# Designing a minibinder against the HigA antidote protein

The target is a bacterial addiction module antidote protein of the HigA family, or possibly one domain of it. Its binding site is mostly helical, mixing arginines and small polar residues with a hydrophobic patch.

Target sequence: MMHNPSHPGKIIREELIDTLGLSITEAADKLAMSRAALSRVLNCQAAVSVELAIALEHAGFSTARTWLAMQMNYELAQALKEPQKKVELLYGNVI

Starting binder, 85 residues: MSKEELRKEFVERLKKNPNVKEAMLELAEQFFETYWIDEDATPSHVAEDLSNYISDKGKKEGESEKDIEEAVKALKQIAKELEAQ

Predicted starting complex, target first:
Amino acid sequence: MMHNPSHPGKIIREELIDTLGLSITEAADKLAMSRAALSRVLNCQAAVSVELAIALEHAGFSTARTWLAMQMNYELAQALKEPQKKVELLYGNVI
Amino acid sequence: MSKEELRKEFVERLKKNPNVKEAMLELAEQFFETYWIDEDATPSHVAEDLSNYISDKGKKEGESEKDIEEAVKALKQIAKELEAQ
């Protein structure tokens, strides 16, 4: 069974809502963002931005680098599910 | 209101609006099947989140701006109605 990397928003939701018991509104206020923007991230409809990643680190949740790496891994995995443009090998093709 | 009650109210009122195309209703049903809504979300919170969802998904699926705008307008009105009860 192929398993996709989780969108970091699901993990953030588990930490903020399930573990800390915050509402989305409370969490958004503490992270200095709008409720609507946070809701989109927690529902995996928007990327974790650099600003959000920094805010999460300052709030004590891992490092900004970790959140951005998770977002990158998720986006790469999603992109690889789609047909790719044809790109010929340029390096390493000895003939 | 529970997620089930919000779903019922939003979907039923969207169905009754002649300006809301079937494609927009399908997006709304998809939203309620997949989108996590916290326990204390208000109808206005849901209308905003659903409007964003329809705008994003509708654009990706090639739906017209007019059809998206009519659905968003309807969602705002539905939230006003639910909060006035």
């Amino acid at each position: 069974m192929m398993h996709n990397p989780s969108h970091p928003g699901k993990i953030i939701r588990e930490e903020l809502i399930d573990t800390l018991g915050l509402s989305i509104t409370e969490a958004a206020d503490k992270l200095a963002m709008s409720r609507a923007a946070l809701s989109r991230v927690l529902n995996c409809q928007a990327a974790v931005s650099v600003e959000l990643a920094i805010a999460l680190e300052h709030a004590g949740f891992s490092t900004a680098r970790t959140w951005l790496a998770m977002q990158m891994n998720y986006e790469l995995a999603q992109a690889l599910k789609e047909p790719q443009k044809k790109v010929e090998l340029l390096y390493g093709n000895v003939i | 209101m529970s997620k089930e009650e919000l779903r019922k109210e939003f979907v039923e009122r969207l169905k009754k609006n002649p300006n809301v195309k079937e494609a927009m209703l399908e997006l709304a049903e998809q939203f309620f099947e997949t989108y996590w809504i916290d326990e204390d979300a208000t109808p206005s919170h849901v209308a905003e989140d659903l409007s964003n969802y329809i705008s994003d998904k509708g654009k990706k699926e090639g739906e017209s701006e007019k059809d998206i705008e009519e659905a968003v307008k309807a969602l705002k009105q539905i939230a006003k109605e639910l909060e006035a009860q």

All structures and binding effects here come from computation, not experiment.

At the start, a binder loop carrying Y35, W36 and D38 reaches target R13, I17, I24, R35, S39 and N43. The binder's third helix faces target R35, A36, S39 and R40. Each new design is built on the current lead, the best so far, and compared with it.

## The binder's loop and the neighboring helix

Would the binder mutation Y35W change how the starting design holds the target? No, predicted binding is essentially the same. Tryptophan keeps tyrosine's hydrogen bond to target S39 and its packing on N43, and also reaches target R40 and Q45. The extra surface brings no evident benefit, so tyrosine stays.

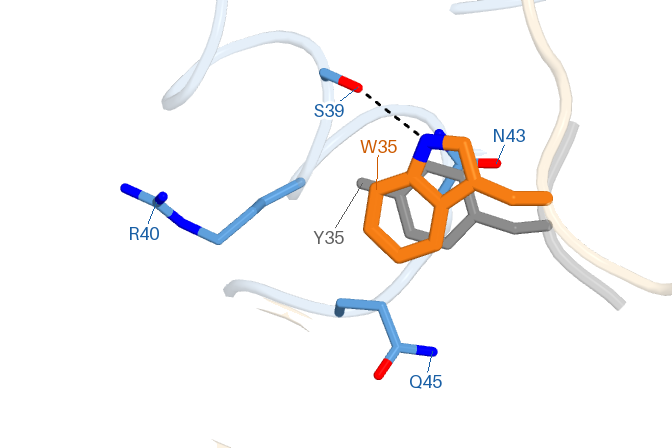
Binder Y35W near target S39, R40, N43 and Q45, with the old side chain gray, the new one orange and target residues blue. Throughout, dashed lines are the polar contacts of just the one model drawn; the text follows the consensus of the predictions, so the two can differ.

How does H45Q, in the binder's third helix, fare? It is predicted to fare better and becomes the current lead. Histidine only rests against target R35, whereas glutamine adds a backbone hydrogen bond. That arginine's salt bridge moves from binder D38 to E48, while binder D38 gains contact with target S23 and binder Y35 hydrogen-bonds to target N43. Flexible, polar glutamine may let this network settle more comfortably.

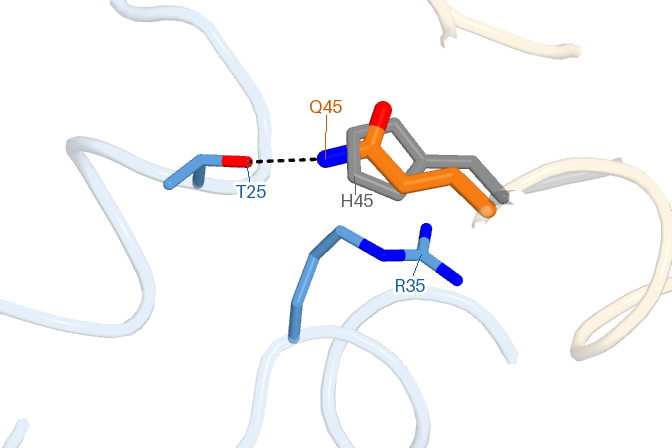
Binder H45Q beside target T25 and R35.

Does the loop mutation D38L make the binder more or less avid? Far less, by prediction, and no reliable bound arrangement emerges. Aspartate lies against target S23 and I24 and hydrogen-bonds to the I24 backbone. Leucine's side chain cannot make that bond, which probably removes an anchor.

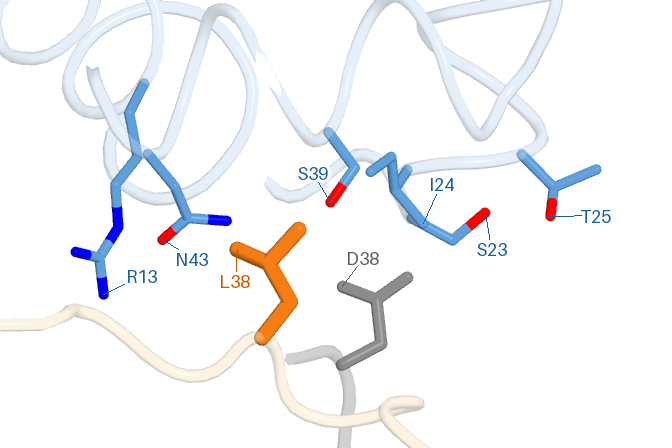
Binder D38L among target R13, S23, I24, T25, S39 and N43.

Would W36P, in the same loop, alter binding? Yes, it is expected to be far weaker, with no dependable placement on the target. Tryptophan covers target R13, I17 and I24 and makes a backbone hydrogen bond to N43. Proline offers much less surface and constrains the backbone, and either could be responsible.

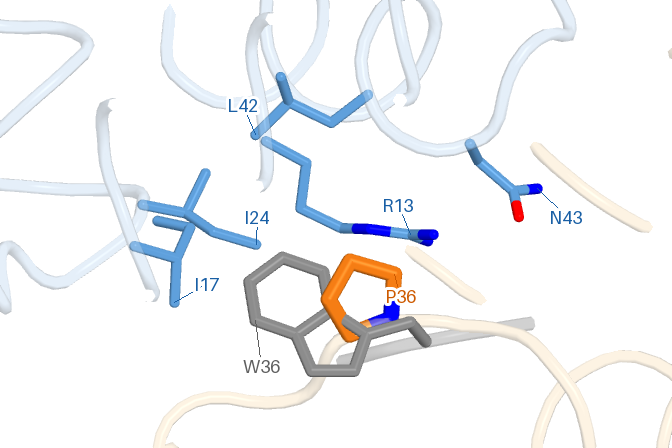
Binder W36P with target R13, I17, I24, L42 and N43.

How does the binder fare with N52L in its third helix and E70D in its fourth? It fares better in the prediction, and both mutations carry forward. Leucine, like asparagine, sits against target R40, while position 70 has no lasting target contact before or after. Binder Y35 loses its hydrogen bond to target N43. Leucine favors helices and may suit the arginine's hydrocarbon stem, but the two mutations' effects cannot be separated.

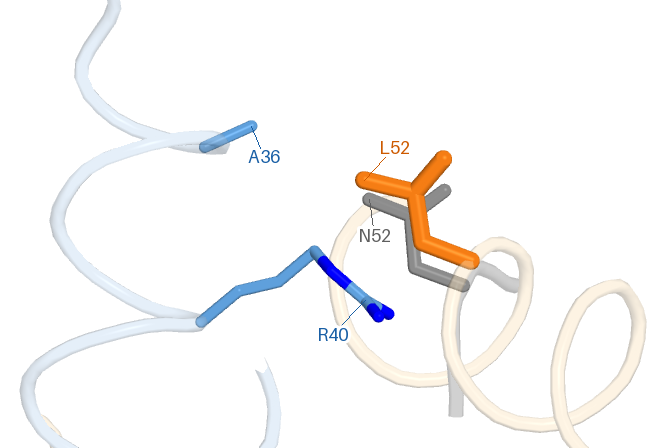
Binder N52L near target A36 and R40.

## The loop and the helix face

Is the binder more or less avid with W36Y? It is predicted to be far more avid, making this the current lead. Tyrosine keeps tryptophan's contacts with target R13, I17 and I24 and the backbone bond to N43. Nearby, binder D38 gains a hydrogen bond to the target's T25 backbone. The smaller ring may allow the loop to seat more closely.

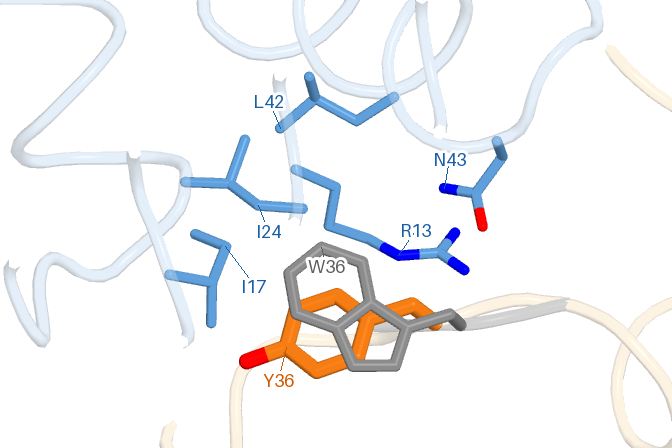
Binder W36Y with target R13, I17, I24, L42 and N43.

Would the binder mutations Y35L and Q45S together make a difference? Yes, modelled binding is far weaker. In the current lead, binder Y35 touches target N43 and Q45, but leucine reaches only N43. Serine still meets target R35, without glutamine's backbone hydrogen bond. Binder D38 loses its bond to target T25, although binder D40 gains one to target S23. Either smaller side chain could contribute to the decline.

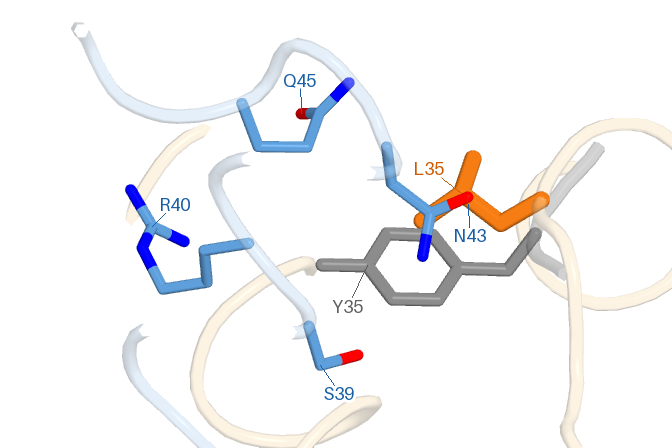
Binder Y35L beside target S39, R40, N43 and Q45.

What happens with L52A and Y53F, neighbors on the binder's third helix? The pair is predicted to fare worse. Leucine rests on target R40 and tyrosine on target Q45, whereas their replacements only graze those partners. Trimming this helix face seems to loosen the fit, though neither mutation can be singled out.

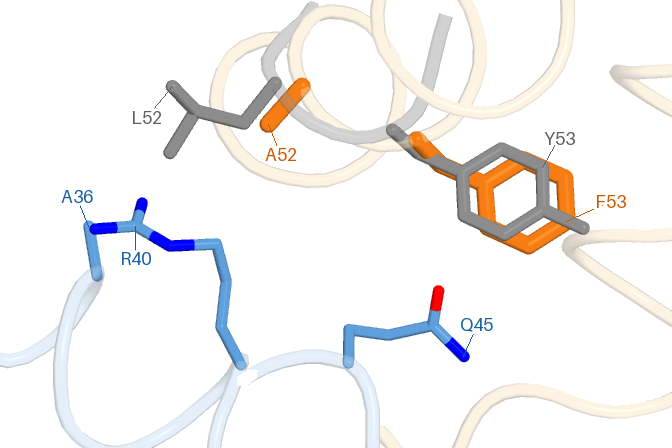
Binder L52A and Y53F near target A36, R40 and Q45.

Does D49E, on the same helix, raise or lower affinity? Predicted affinity falls sharply. Glutamate keeps aspartate's salt bridge with target R35 and hydrogen bond to S39. However, binder Q45 loses its backbone bond to target R35, and binder E48 loses its contacts with target R35 and A36, while binder D38 picks up a salt bridge to the arginine. One extra carbon appears to unsettle the surrounding network.

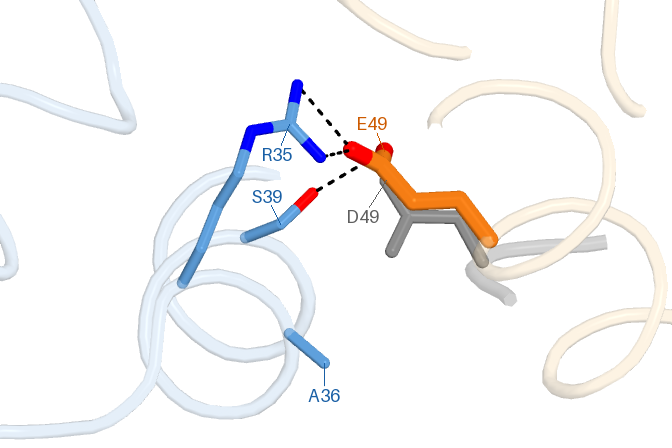
Binder D49E with target R35, A36 and S39.

## The loop's target patch and the helix at target R35

Would Y36F in the binder's loop affect binding? Yes, it is computed to be weaker. Phenylalanine retains the packing on target R13, I17 and I24 and the backbone bond to N43. The only chemical difference is the missing hydroxyl, and the contacts do not explain why it matters.

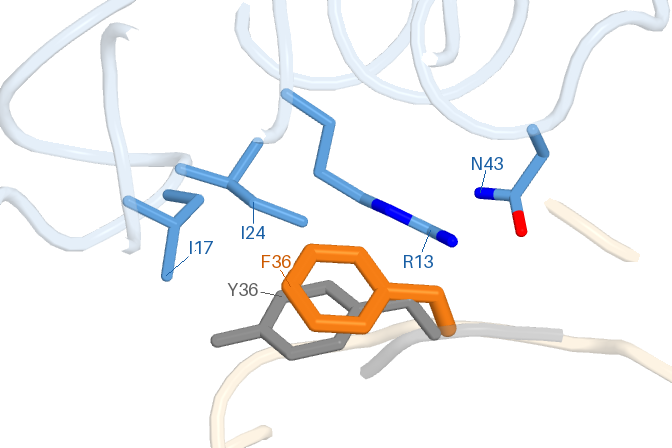
Binder Y36F against target R13, I17, I24 and N43.

How does the loop mutation D38E compare with the current lead? It is expected to fare worse. Glutamate still touches target S23 and I24 and bonds to the I24 backbone, but it loses the bond to the T25 backbone. The shorter aspartate probably positions its carboxylate better for engaging both.

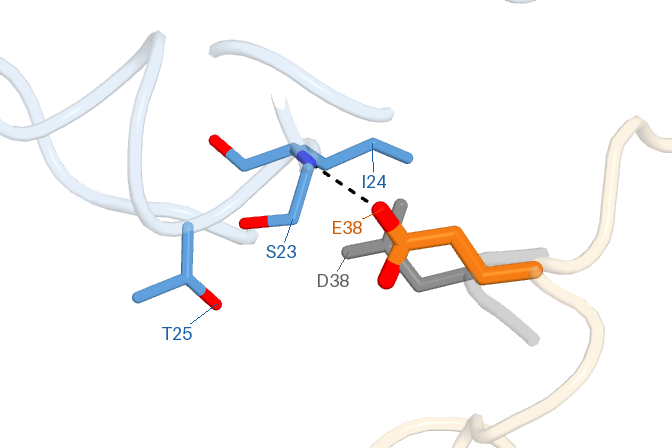
Binder D38E beside target S23, I24 and T25.

Does the binder hold on more or less tightly with Y36I? Much less tightly, the prediction says. Isoleucine keeps target R13 and the backbone bond to N43 but no longer reaches I17 or I24. Binder Y35 also slips off target Q45, though binder D38 gains a bond to target T25. A short, branched side chain seems unable to span the patch.

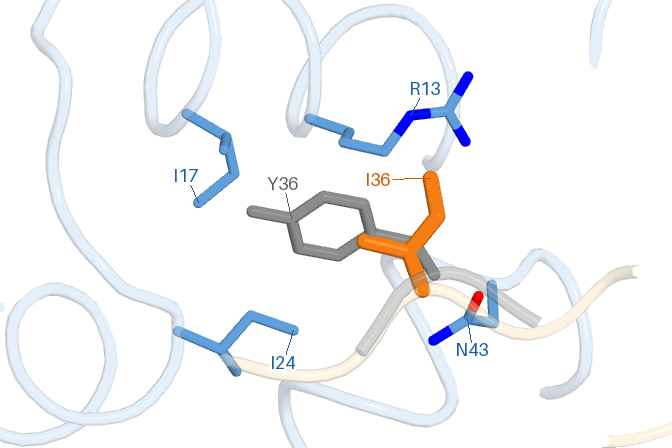
Binder Y36I near target R13, I17, I24 and N43.

Would D49S on the third helix shift binding? Yes, it is predicted to be far weaker, and the binder finds no convincing position. Aspartate pairs with target R35 and hydrogen-bonds to S39, and neutral serine cannot supply the salt bridge. Taken with D49E, this suggests that both charge and length matter here.

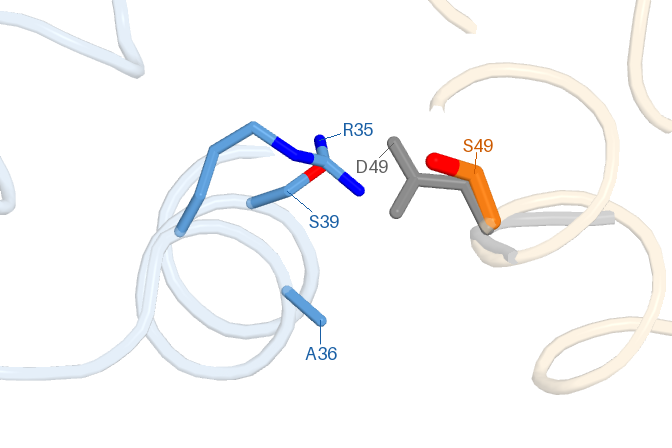
Binder D49S, laid onto the earlier design's pose, with target R35, A36 and S39.

How does the binder fare with Q45N on that helix? It fares worse in the model. Asparagine still lies against target R35, but the backbone hydrogen bond disappears. That bond is also absent with histidine and serine, so glutamine's shape may help hold the local geometry.

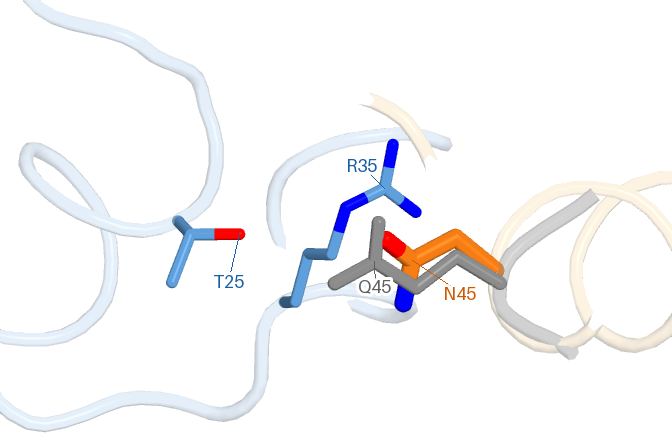
Binder Q45N near target T25 and R35.

Is affinity higher or lower with Y36L in the loop? It is predicted to be far lower. Leucine touches target R13, I17 and I24 and keeps the backbone bond to N43, just as tyrosine does. Binder D38 even gains a bond to target T25, and binder D56 a salt bridge with target R40. These contacts leave the drop unexplained, though a flat ring may cover the patch better.

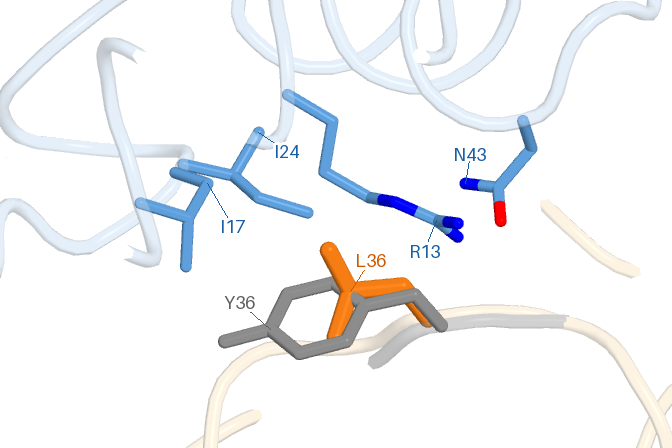
Binder Y36L against target R13, I17, I24 and N43.

Would the loop mutations Y35A and D38P together change binding? Yes, it is computed to be far weaker, with no trustworthy complex. Alanine removes the ring that meets target N43 and Q45, and proline removes the carboxylate that bonds to the target's I24 and T25 backbone. Either loss, or a stiffened loop, could be the cause.

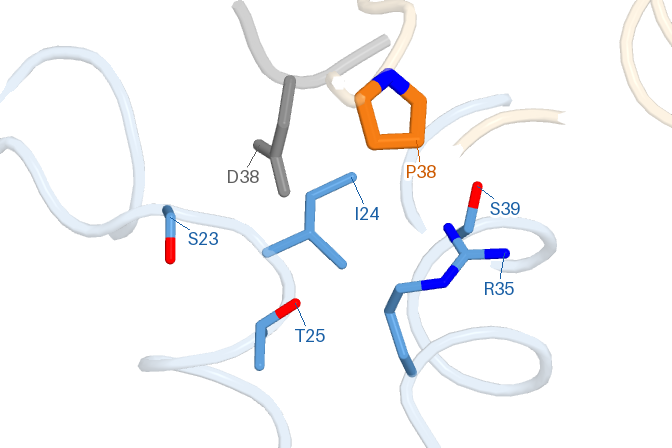
Binder D38P among target S23, I24, T25, R35 and S39.

How does Y36E in the loop fare alongside Y53F in the third helix? The pair is predicted to fare far worse, and its placement on the target is uncertain. Glutamate replaces the ring covering target R13, I17 and I24, and phenylalanine removes the hydroxyl from the ring beside target Q45. A charge probably suits the two isoleucines poorly, even with an arginine nearby, but this design cannot apportion the effect.

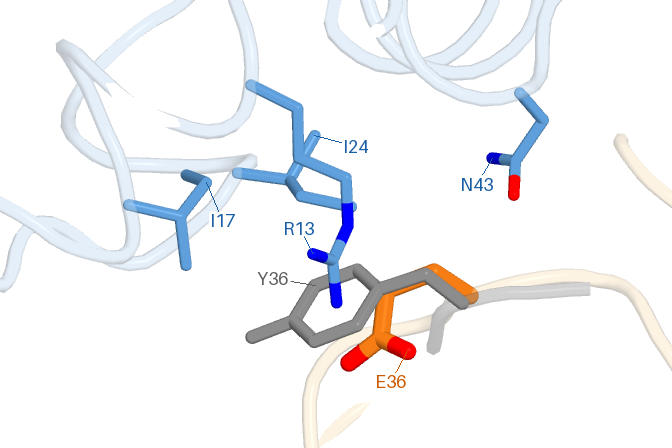
Binder Y36E near target R13, I17, I24 and N43.

## What this target wants from a binder

The best design carries W36Y, H45Q, N52L and E70D. It is predicted to bind far better than the starting design, with a confidently modelled interface.

Its sequence: MSKEELRKEFVERLKKNPNVKEAMLELAEQFFETYYIDEDATPSQVAEDLSLYISDKGKKEGESEKDIEDAVKALKQIAKELEAQ

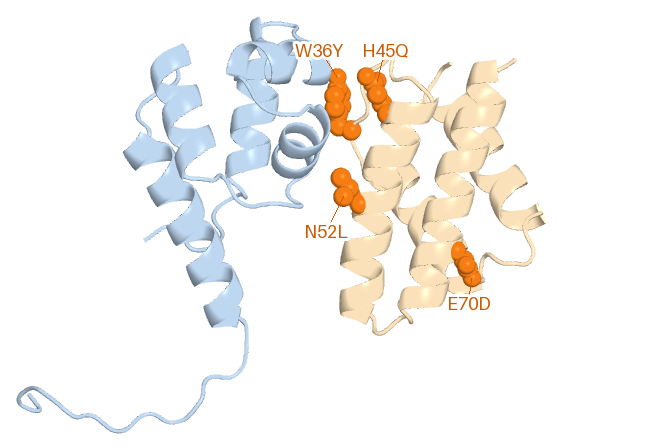
The final complex, with the target pale blue, the binder pale orange and side chains that differ from the start as orange spheres.

In the binder's loop, the predictions favor tyrosine at 36, covering target R13, I17 and I24, and aspartate at 38, bonding to the target's I24 and T25 backbone. At binder position 35, beside target N43 and Q45, tyrosine serves, and tryptophan does about as well in the starting design.

On the third helix, they favor surrounding target R35 with glutamine at 45 and aspartate at 49, which also bonds to target S39. Binder E48 joins this network but is never varied. Binder L52 on target R40 and binder Y53 on target Q45 also look useful, although that evidence comes only from paired mutations.

The predictions argue against proline in the loop, aliphatic side chains at binder position 36, shorter ones at 45, and removing or lengthening the acids at 38 and 49. Even a mutation that preserves charge or contacts can lower predicted affinity, so precise size and shape appear to matter at this site.